# Mutating a minibinder against a Flavobacteriaceae histone deacetylase

The target is a histone deacetylase from Flavobacteriaceae: MENEINEIWYACYGSNIRKERFMCYINGGTPPGALRNFTGCSDKSEPKDSRTITIDHEMYFAMKSPTWNGGGICFLKPEKDPAANTLGRTYLINSSQFIDLVRQELKFEGEIVIDFEELVKQGSYNCMTDGRYGLLLYLGEIDGKPVVSFTSENYLRDEINPPHEAYLTTIIKGLNEIYHLDEAEIIEYFSKKEGIRDLDIKDQLKEILKFSN

The starting minibinder is: NDLLNLSPEDKEKEFEKFIAEMIKEFGTDELAEKLENDEEVRAYFRDFFQDYLKTGDIRQFYYAGQ

Predicted complex (target, then binder):
Amino acid sequence: MENEINEIWYACYGSNIRKERFMCYINGGTPPGALRNFTGCSDKSEPKDSRTITIDHEMYFAMKSPTWNGGGICFLKPEKDPAANTLGRTYLINSSQFIDLVRQELKFEGEIVIDFEELVKQGSYNCMTDGRYGLLLYLGEIDGKPVVSFTSENYLRDEINPPHEAYLTTIIKGLNEIYHLDEAEIIEYFSKKEGIRDLDIKDQLKEILKFSN
Amino acid sequence: NDLLNLSPEDKEKEFEKFIAEMIKEFGTDELAEKLENDEEVRAYFRDFFQDYLKTGDIRQFYYAGQ
Repeated sequence: MENEINEIWYACYGSNIRKERFMCYINGGTPPGALRNFTGCSDKSEPKDSRTITIDHEMYFAMKSPTWNGGGICFLKPEKDPAANTLGRTYLINSSQFIDLVRQELKFEGEIVIDFEELVKQGSYNCMTDGRYGLLLYLGEIDGKPVVSFTSENYLRDEINPPHEAYLTTIIKGLNEIYHLDEAEIIEYFSKKEGIRDLDIKDQLKEILKFSN
Repeated sequence: NDLLNLSPEDKEKEFEKFIAEMIKEFGTDELAEKLENDEEVRAYFRDFFQDYLKTGDIRQFYYAGQ
């Protein structure tokens, strides 16, 4: 009788780990350090709960985002990797809010249709071909409710690009809100990521951490 | 896509249209001011514009990186 998926755990792995930034997708507004204003969801209810998650998809930085001064932005590789330990945060939200998050990220003015039952059954669901954030991933359940994230259908290997300081600062501030990582652990985490690992930016990471506490 | 074959004058006109679209889509006064007054930011957007000339795809620049 109550078969409908009305609530989901939205799992984020980038700047939405910082709640202040995430709430701009809900309420509307301009996130700190970003150059773009968001319209928000129709339903502006606060998330009902929030928890950490370790995601078994590798995270990387790609594309050139004008929102973040031309820096790379986070994606998950679409294929599962048991060795991946991507640090994420979940928010328990209404399914209508999740659809509005996807719509805002895709800047799509039409209707986005997400069949959540199909997503859970198949493990993934493509809501927009050639949308860079159009692939939905089912990551499991928390308290009987699905955990869902979204990323690119394709691994963007030819668009790998280091993130801008503002984007990294936002992610690090988010991690500080819900994780208990020291400086060495945060540096180790980011230093392994594609988009950063081939660069000598350890001193830049230390500087970001100094001003993010 | 024929954007690469435009004359230098027509490419400059296309660049100003590209800038106007970015200001419109992003909706912040800060971006608009930077694009008018900051040579580094304009140079950055000329790099984006070169990618746009190759693809004809302005939508690639809309992603904010949830």

All structures and outcomes here are computed predictions, plausible but untested by experiment.

## The loop after helix 1, helix 3 and the tail

The first mutant changes Thr28 to Asp and Phe48 to Val. In the binder's loop, Thr28 lies against target Leu35, Arg36 and Asn37 and hydrogen-bonds to the Leu35 backbone, while Phe48 in helix 3 covers target Lys64, Pro66 and Gly70. Probably, the pair leaves the binder holding the target far less tightly. No reliable bound arrangement emerges, so contacts cannot tell us which mutation is responsible.

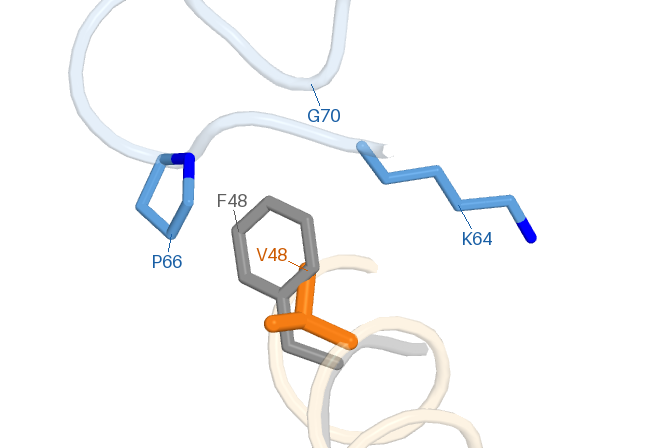
Phe48 to Val near target Lys64, Pro66 and Gly70, with the old side chain gray, the new one orange and target residues blue. Only one of the repeated predictions is pictured each time, with dashes for its possible hydrogen bonds; only those that persist from model to model count as bonds in the text.

Thr28 to Ser alone alters the same loop contact with target Leu35, Arg36 and Asn37. Against the starting sequence, this mutant wins on predicted affinity and becomes the working design. Ser28 keeps only the packing against Leu35; elsewhere, binder Met22 reaches target Pro66 and binder Tyr44 stops leaning on target Asn69. The smaller side chain may let the binder settle differently.

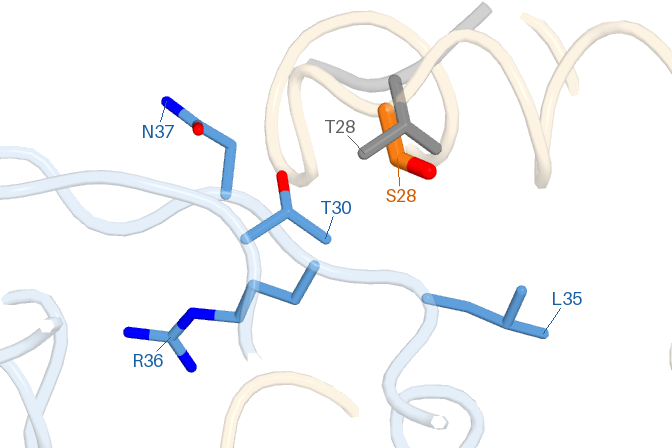
Thr28 to Ser beside target Thr30, Leu35, Arg36 and Asn37.

Here Gly65 to Tyr is examined, at a tail position whose backbone hydrogen-bonds to target Ser15, Arg21, Glu105 and Tyr167. Predicted binding is greatly diminished. Tyr65 adds contacts with target Tyr25 and Arg36 but gives up the bonds to Arg21 and Tyr167. Glycine likely allows a close backbone fit that extra side-chain contact cannot replace.

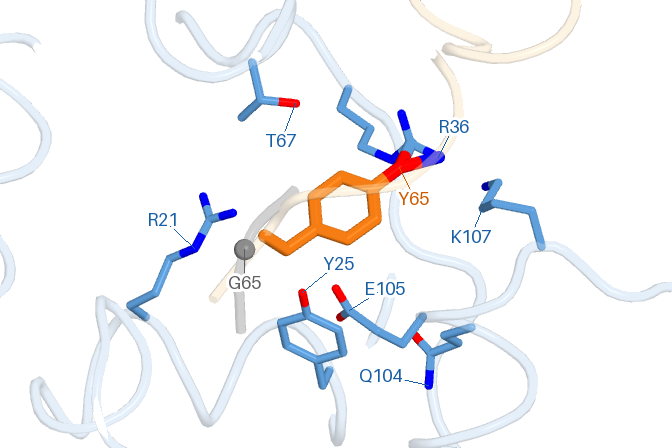
Gly65 to Tyr among target Arg21, Tyr25, Arg36 and Glu105.

Phe48 to Glu replaces the helix 3 ring lying over target Lys64, Pro66 and Gly70. Assessed for binding, the mutant is predicted to hold far less strongly than the working design. Glu48 only grazes Lys64, and binder Asp51 loses its salt bridge to that lysine. Despite the nearby positive charge, this spot seems to need nonpolar bulk.

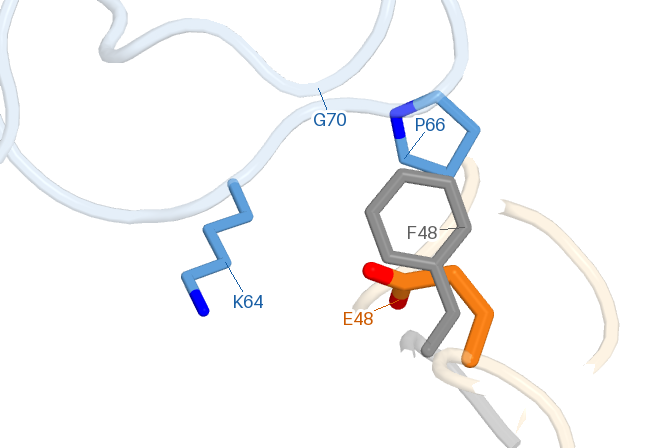
Phe48 to Glu facing target Lys64, Pro66 and Gly70.

Next come Gly27 to Tyr and Tyr63 to Ile. Loop residue Gly27 brushes target Asn37, while Tyr63 in the tail nestles among target Met63, Leu106, Arg132 and Tyr133 and hydrogen-bonds to the Arg132 backbone. The pair is expected to leave the binder much more loosely bound. Tyr27 still only brushes Asn37. Ile63 reaches target Ile73 and Glu105 but loses Leu106 and the Arg132 bond, a plausible cost, though neither mutation is tested alone.

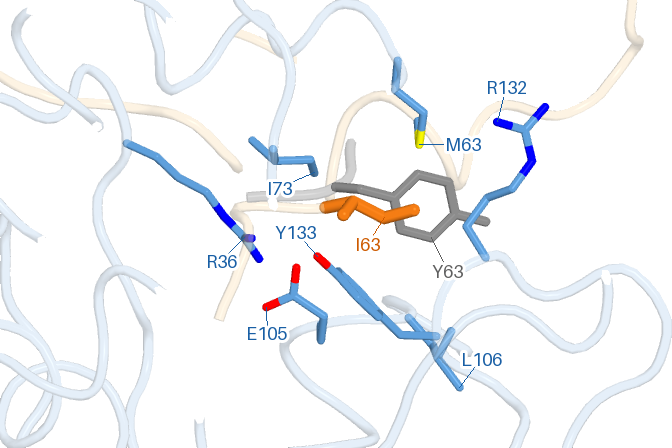
Tyr63 to Ile amid target Met63, Ile73, Glu105, Leu106, Arg132 and Tyr133.

Gly65 to Ile puts a branched side chain where the tail backbone meets target Ser15, Arg21, Glu105 and Tyr167. Against the working design, it loses heavily on computed affinity. The binder shifts, and Ile65 trades all those partners for target Leu35, Arg36 and Thr67. As with tyrosine, bulk appears incompatible with the tail's original seating.

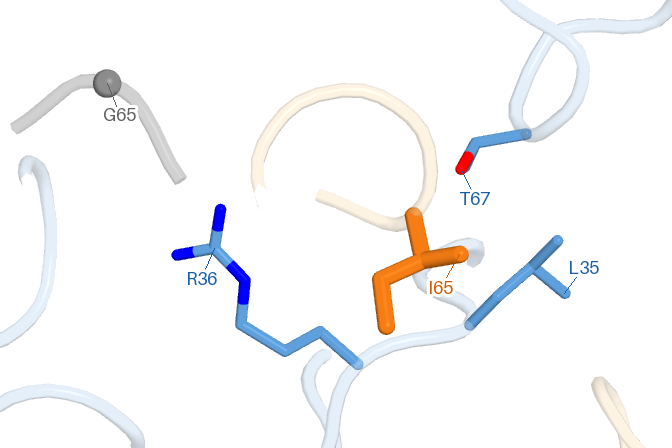
Gly65 to Ile near target Leu35, Arg36 and Thr67, with the old binder overlaid on the new pose.

## The helices facing target Leu35 and Pro66, and the tail's tip

In helix 4, Gln60 to Phe accompanies Phe61 to Tyr. Gln60 scarcely reaches target Met63, and Phe61 rests on target Pro66. Here modelled binding is sharply diminished. Phe60 finds target Arg132 and Tyr61 stays on Pro66, but neighboring binder Arg59 loses its hydrogen bonds to the backbone of target Leu106 and Lys107. That loss may outweigh the added packing.

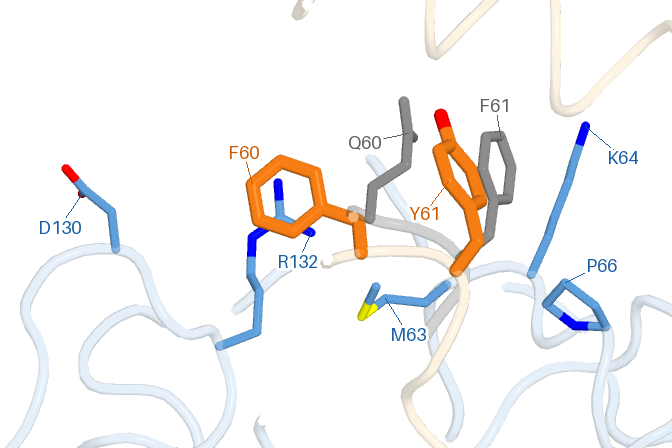
Gln60 to Phe and Phe61 to Tyr near target Met63, Pro66 and Arg132.

Glu30 to Leu in helix 2 is paired with Phe45 to Tyr in helix 3; the old residues touch target Leu35 and Pro66, respectively. When binding is computed, this mutant holds more strongly than the working design, and both mutations carry forward. Each new residue keeps the same partner, and binder Tyr44 regains target Asn69. Leucine is plausibly a better neighbor for nonpolar Leu35 than glutamate, but the gain belongs to the pair.

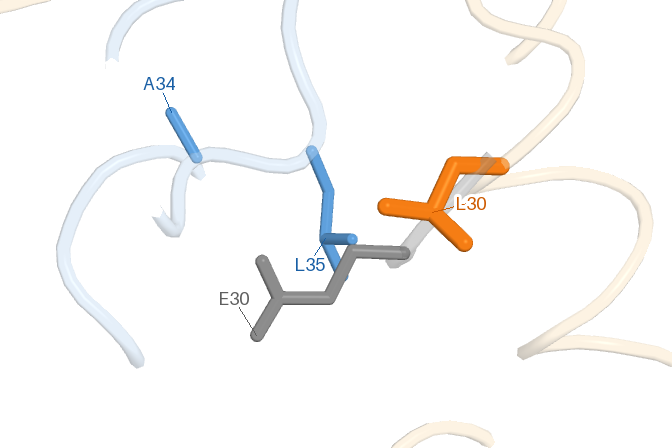
Glu30 to Leu beside target Ala34 and Leu35.

Lys34 to Met and Tyr45 to Arg alter the same two helices. Lys34 just skims target Leu35, while Tyr45 sits against target Pro66. The likely result, as modelled, is a far looser complex. No dependable placement of the binder is found. Swapping a ring for a charge beside proline could be costly, but that remains a guess.

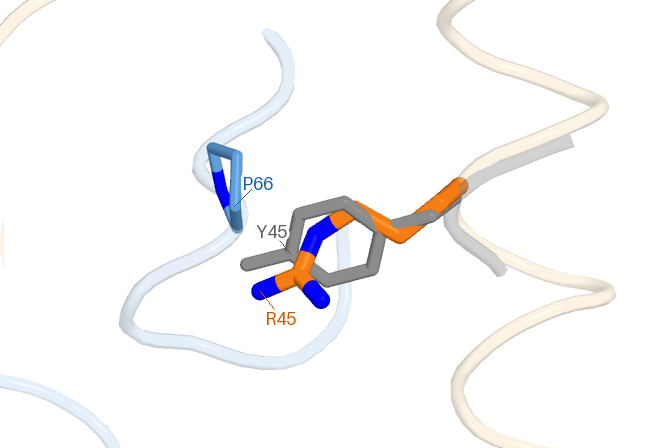
Tyr45 to Arg near target Pro66, with the mutant overlaid on the earlier design's pose.

Gln66 to Ile changes the binder's C-terminal residue, which hydrogen-bonds to target Tyr10, Tyr13 and the Phe150 backbone and lies against target Glu105, Tyr133 and Phe150. Against the working design, the mutant roughly ties on predicted affinity, so Gln66 stays. Ile66 loses those side-chain bonds but keeps the packing and extends it to Tyr13. In this aromatic pocket, nonpolar contact may compensate for polar bonds.

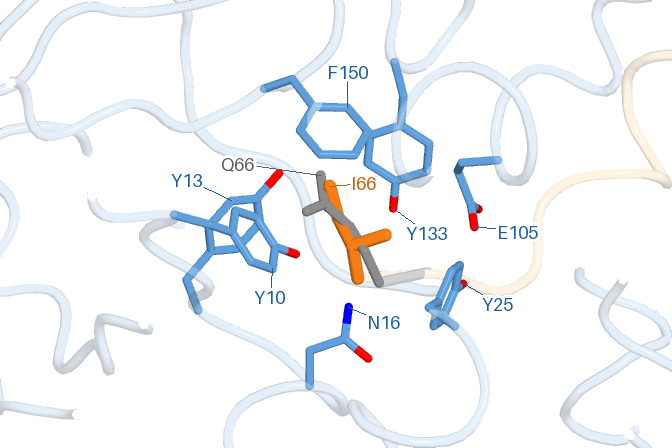
Gln66 to Ile among target Tyr10, Tyr13, Glu105, Tyr133 and Phe150.

Now consider Leu31 to Arg, where helix 2 leans on target Leu35. Predicted binding is greatly reduced by it. Arg31 finds no lasting partner on the target, and binder Phe26 loses its backbone bond to target Asn37. The leucine probably helps seat this part of the binder through hydrophobic contact that a charged side chain cannot supply.

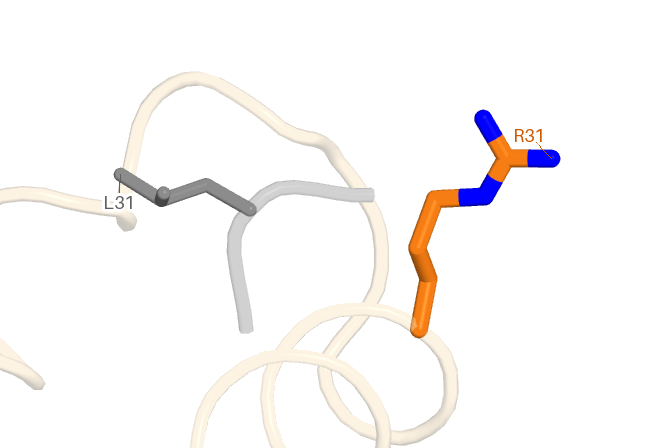
Leu31 to Arg, with the old binder overlaid on the new pose and no target residue near enough to draw.

Phe61 to Glu swaps out the helix 4 ring resting on target Pro66. Assessed for binding, this mutant is expected to hold far less strongly than the working design. Glu61 still touches Pro66, but binder Phe26 comes off that proline and binder Arg59 loses its bond to target Leu106. A charge likely disrupts the aromatic cluster around Pro66.

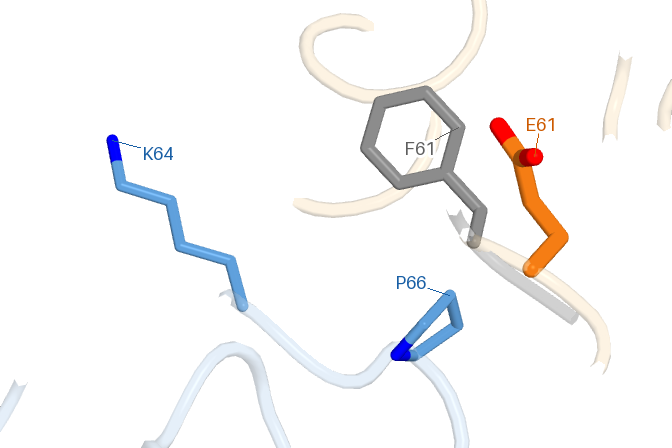
Phe61 to Glu beside target Lys64 and Pro66.

## Around target Lys107, Lys64 and Arg132

Glu25 to Asp comes with Tyr62 to Val. Glu25, in helix 1, bonds through its backbone to target Lys107 and sits near the like-charged target Glu109. Tyr62, in helix 4, lies along Lys107 and makes a backbone bond to target Arg36. Together, the mutations are predicted to leave binding much weaker. Val62 keeps both contacts, but Asp25 hardly reaches Lys107, and binder Phe26 moves from target Arg36 and Pro66 to Lys107. That rearrangement may be the cost, and either mutation could cause it.

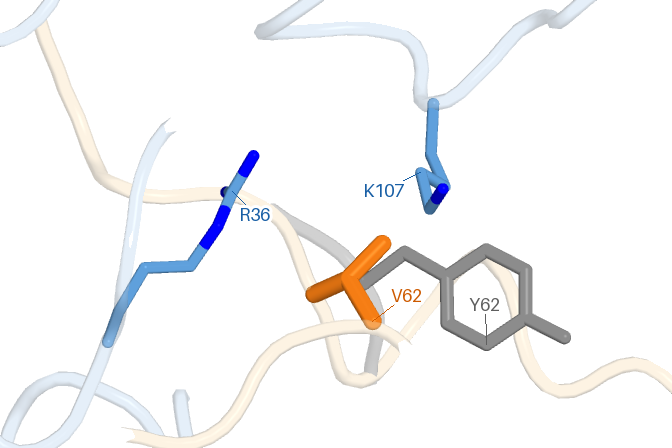
Tyr62 to Val with target Arg36 and Lys107.

Tyr44 to Ser and Asp51 to Glu both fall in helix 3, where Tyr44 touches target Asn69 and Asp51 forms a salt bridge with target Lys64. Against the working design, this mutant wins on modelled affinity and takes its place. Ser44 has no consistent target contact, while Glu51 keeps the bridge and also packs against Lys64. The longer acid may meet the lysine more comfortably, though its effect is not isolated.

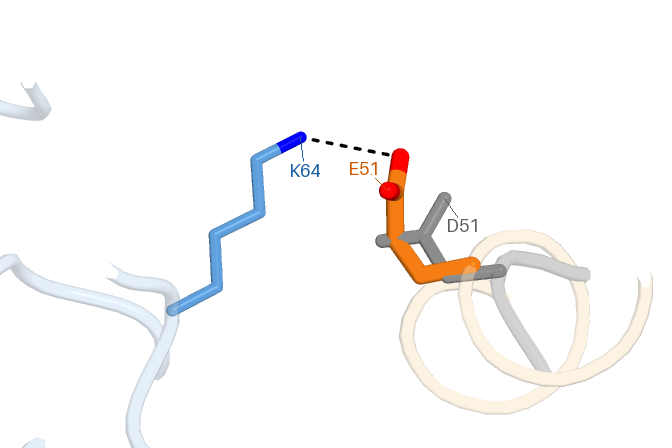
Asp51 to Glu beside target Lys64.

Here Phe48 to Leu and Tyr62 to Leu are examined. Phe48 now covers target Pro66 and Gly70, and Tyr62 contacts target Arg36 and Lys107. Computed binding is diminished. Both leucines keep those partners, and Leu48 adds target Lys64, but binder Arg59 loses its bonds to target Leu106 and Lys107. Flat rings may support this interface better than branched chains at one or both positions.

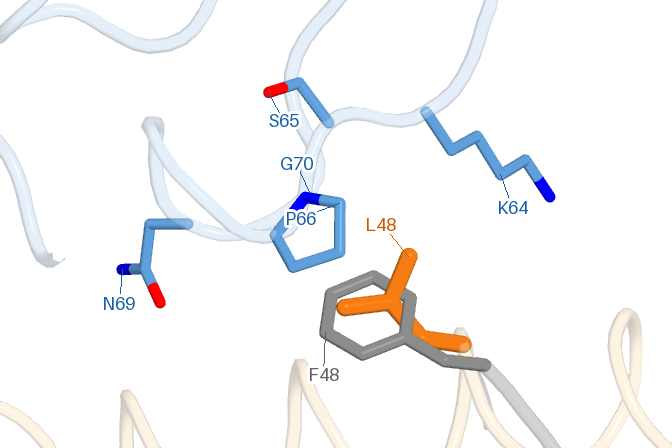
Phe48 to Leu near target Lys64, Pro66 and Gly70.

Tyr63 to Arg returns to the tail residue held among target Met63, Leu106, Arg132 and Tyr133. For this mutant, predicted binding is weaker than the working design's. Arg63 preserves the packing but exchanges the Arg132 backbone bond for bonds to the backbone of target Glu105, Leu106 and Gly131. Binder Arg59 loses its own bonds to target Leu106 and Lys107, suggesting that the two arginines compete for the same stretch.

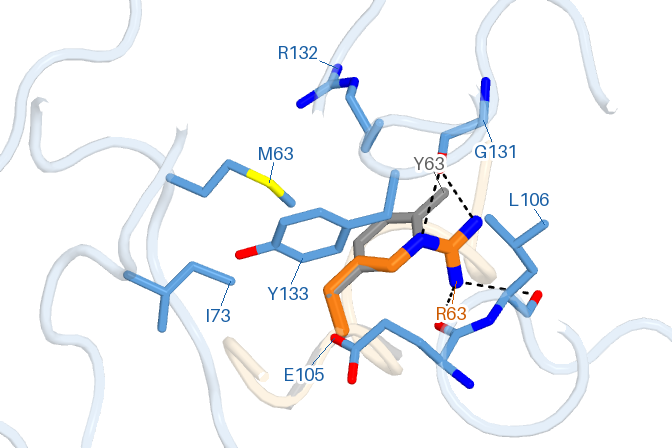
Tyr63 to Arg amid target Met63, Glu105, Leu106, Gly131, Arg132 and Tyr133.

Phe26 to Tyr and Tyr62 to Phe add one hydroxyl and remove another. Phe26, in helix 1, rests on target Arg36 and Pro66 and pairs backbones with target Asn37; Tyr62 contacts target Arg36 and Lys107. The exchange is expected to leave the binder less tightly bound. Both rings keep their contacts and Tyr26 adds hydrogen bonds to target Thr67, so the local changes do not explain the drop. It may reflect bonds lost elsewhere, from binder Arg59 to target Lys107 and from binder Gly65 to target Tyr167.

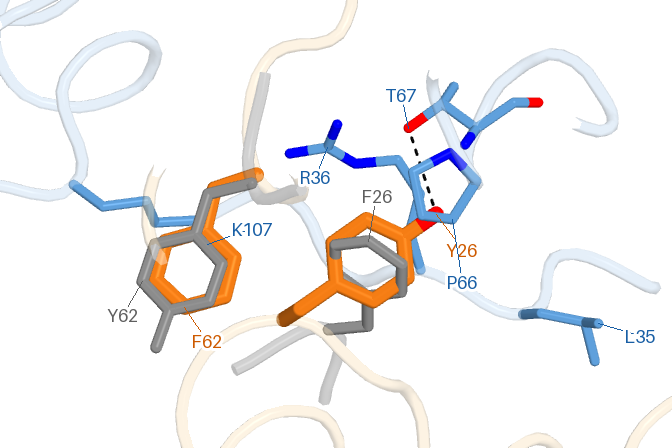
Phe26 to Tyr and Tyr62 to Phe with target Arg36, Pro66, Thr67 and Lys107.

## The whole interface

The best design combines Thr28 to Ser, Glu30 to Leu, Tyr44 to Ser, Phe45 to Tyr and Asp51 to Glu. It has a confidently modelled interface and is predicted to bind far more strongly than the start.

Its sequence is: NDLLNLSPEDKEKEFEKFIAEMIKEFGSDLLAEKLENDEEVRASYRDFFQEYLKTGDIRQFYYAGQ

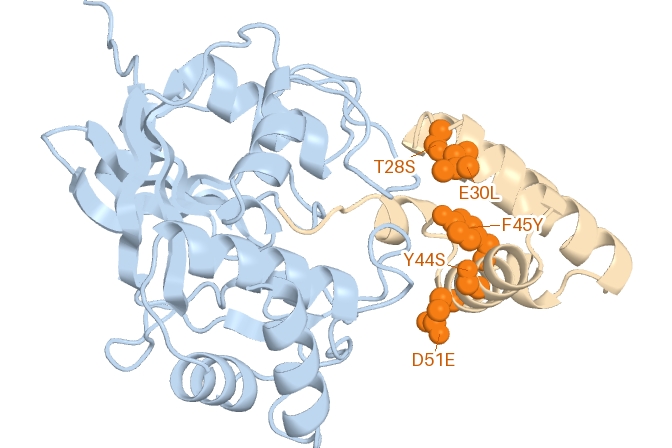
The final complex, with the target pale blue, the binder pale orange and side chains that differ from the start as orange spheres.

The predictions favor nonpolar cover for two target residues: Pro66, surrounded by binder Met22, Phe26, Tyr45, Phe48 and Phe61, and Leu35, met by binder Leu30 and Leu31. Nearby, they favor a small serine at binder position 28 and, as a pair, Ser44 with a Glu51 that bridges to target Lys64.

In the binder's tail, they favor tyrosine at 63 for both packing and hydrogen bonding, and glycine at 65 for a close backbone fit, while position 66 accepts glutamine or isoleucine. Binder Glu25 and Tyr62 beside target Lys107 also look worth keeping, though that evidence comes only from double mutants.

The predictions disfavor bulk at binder position 65 and the charged replacements tried at 31, 48, 61 and possibly 45. They also argue against disturbing binder Arg59: wherever it loses a bond to the backbone of target Leu106 or Lys107, computed binding falls, even when new contacts form elsewhere.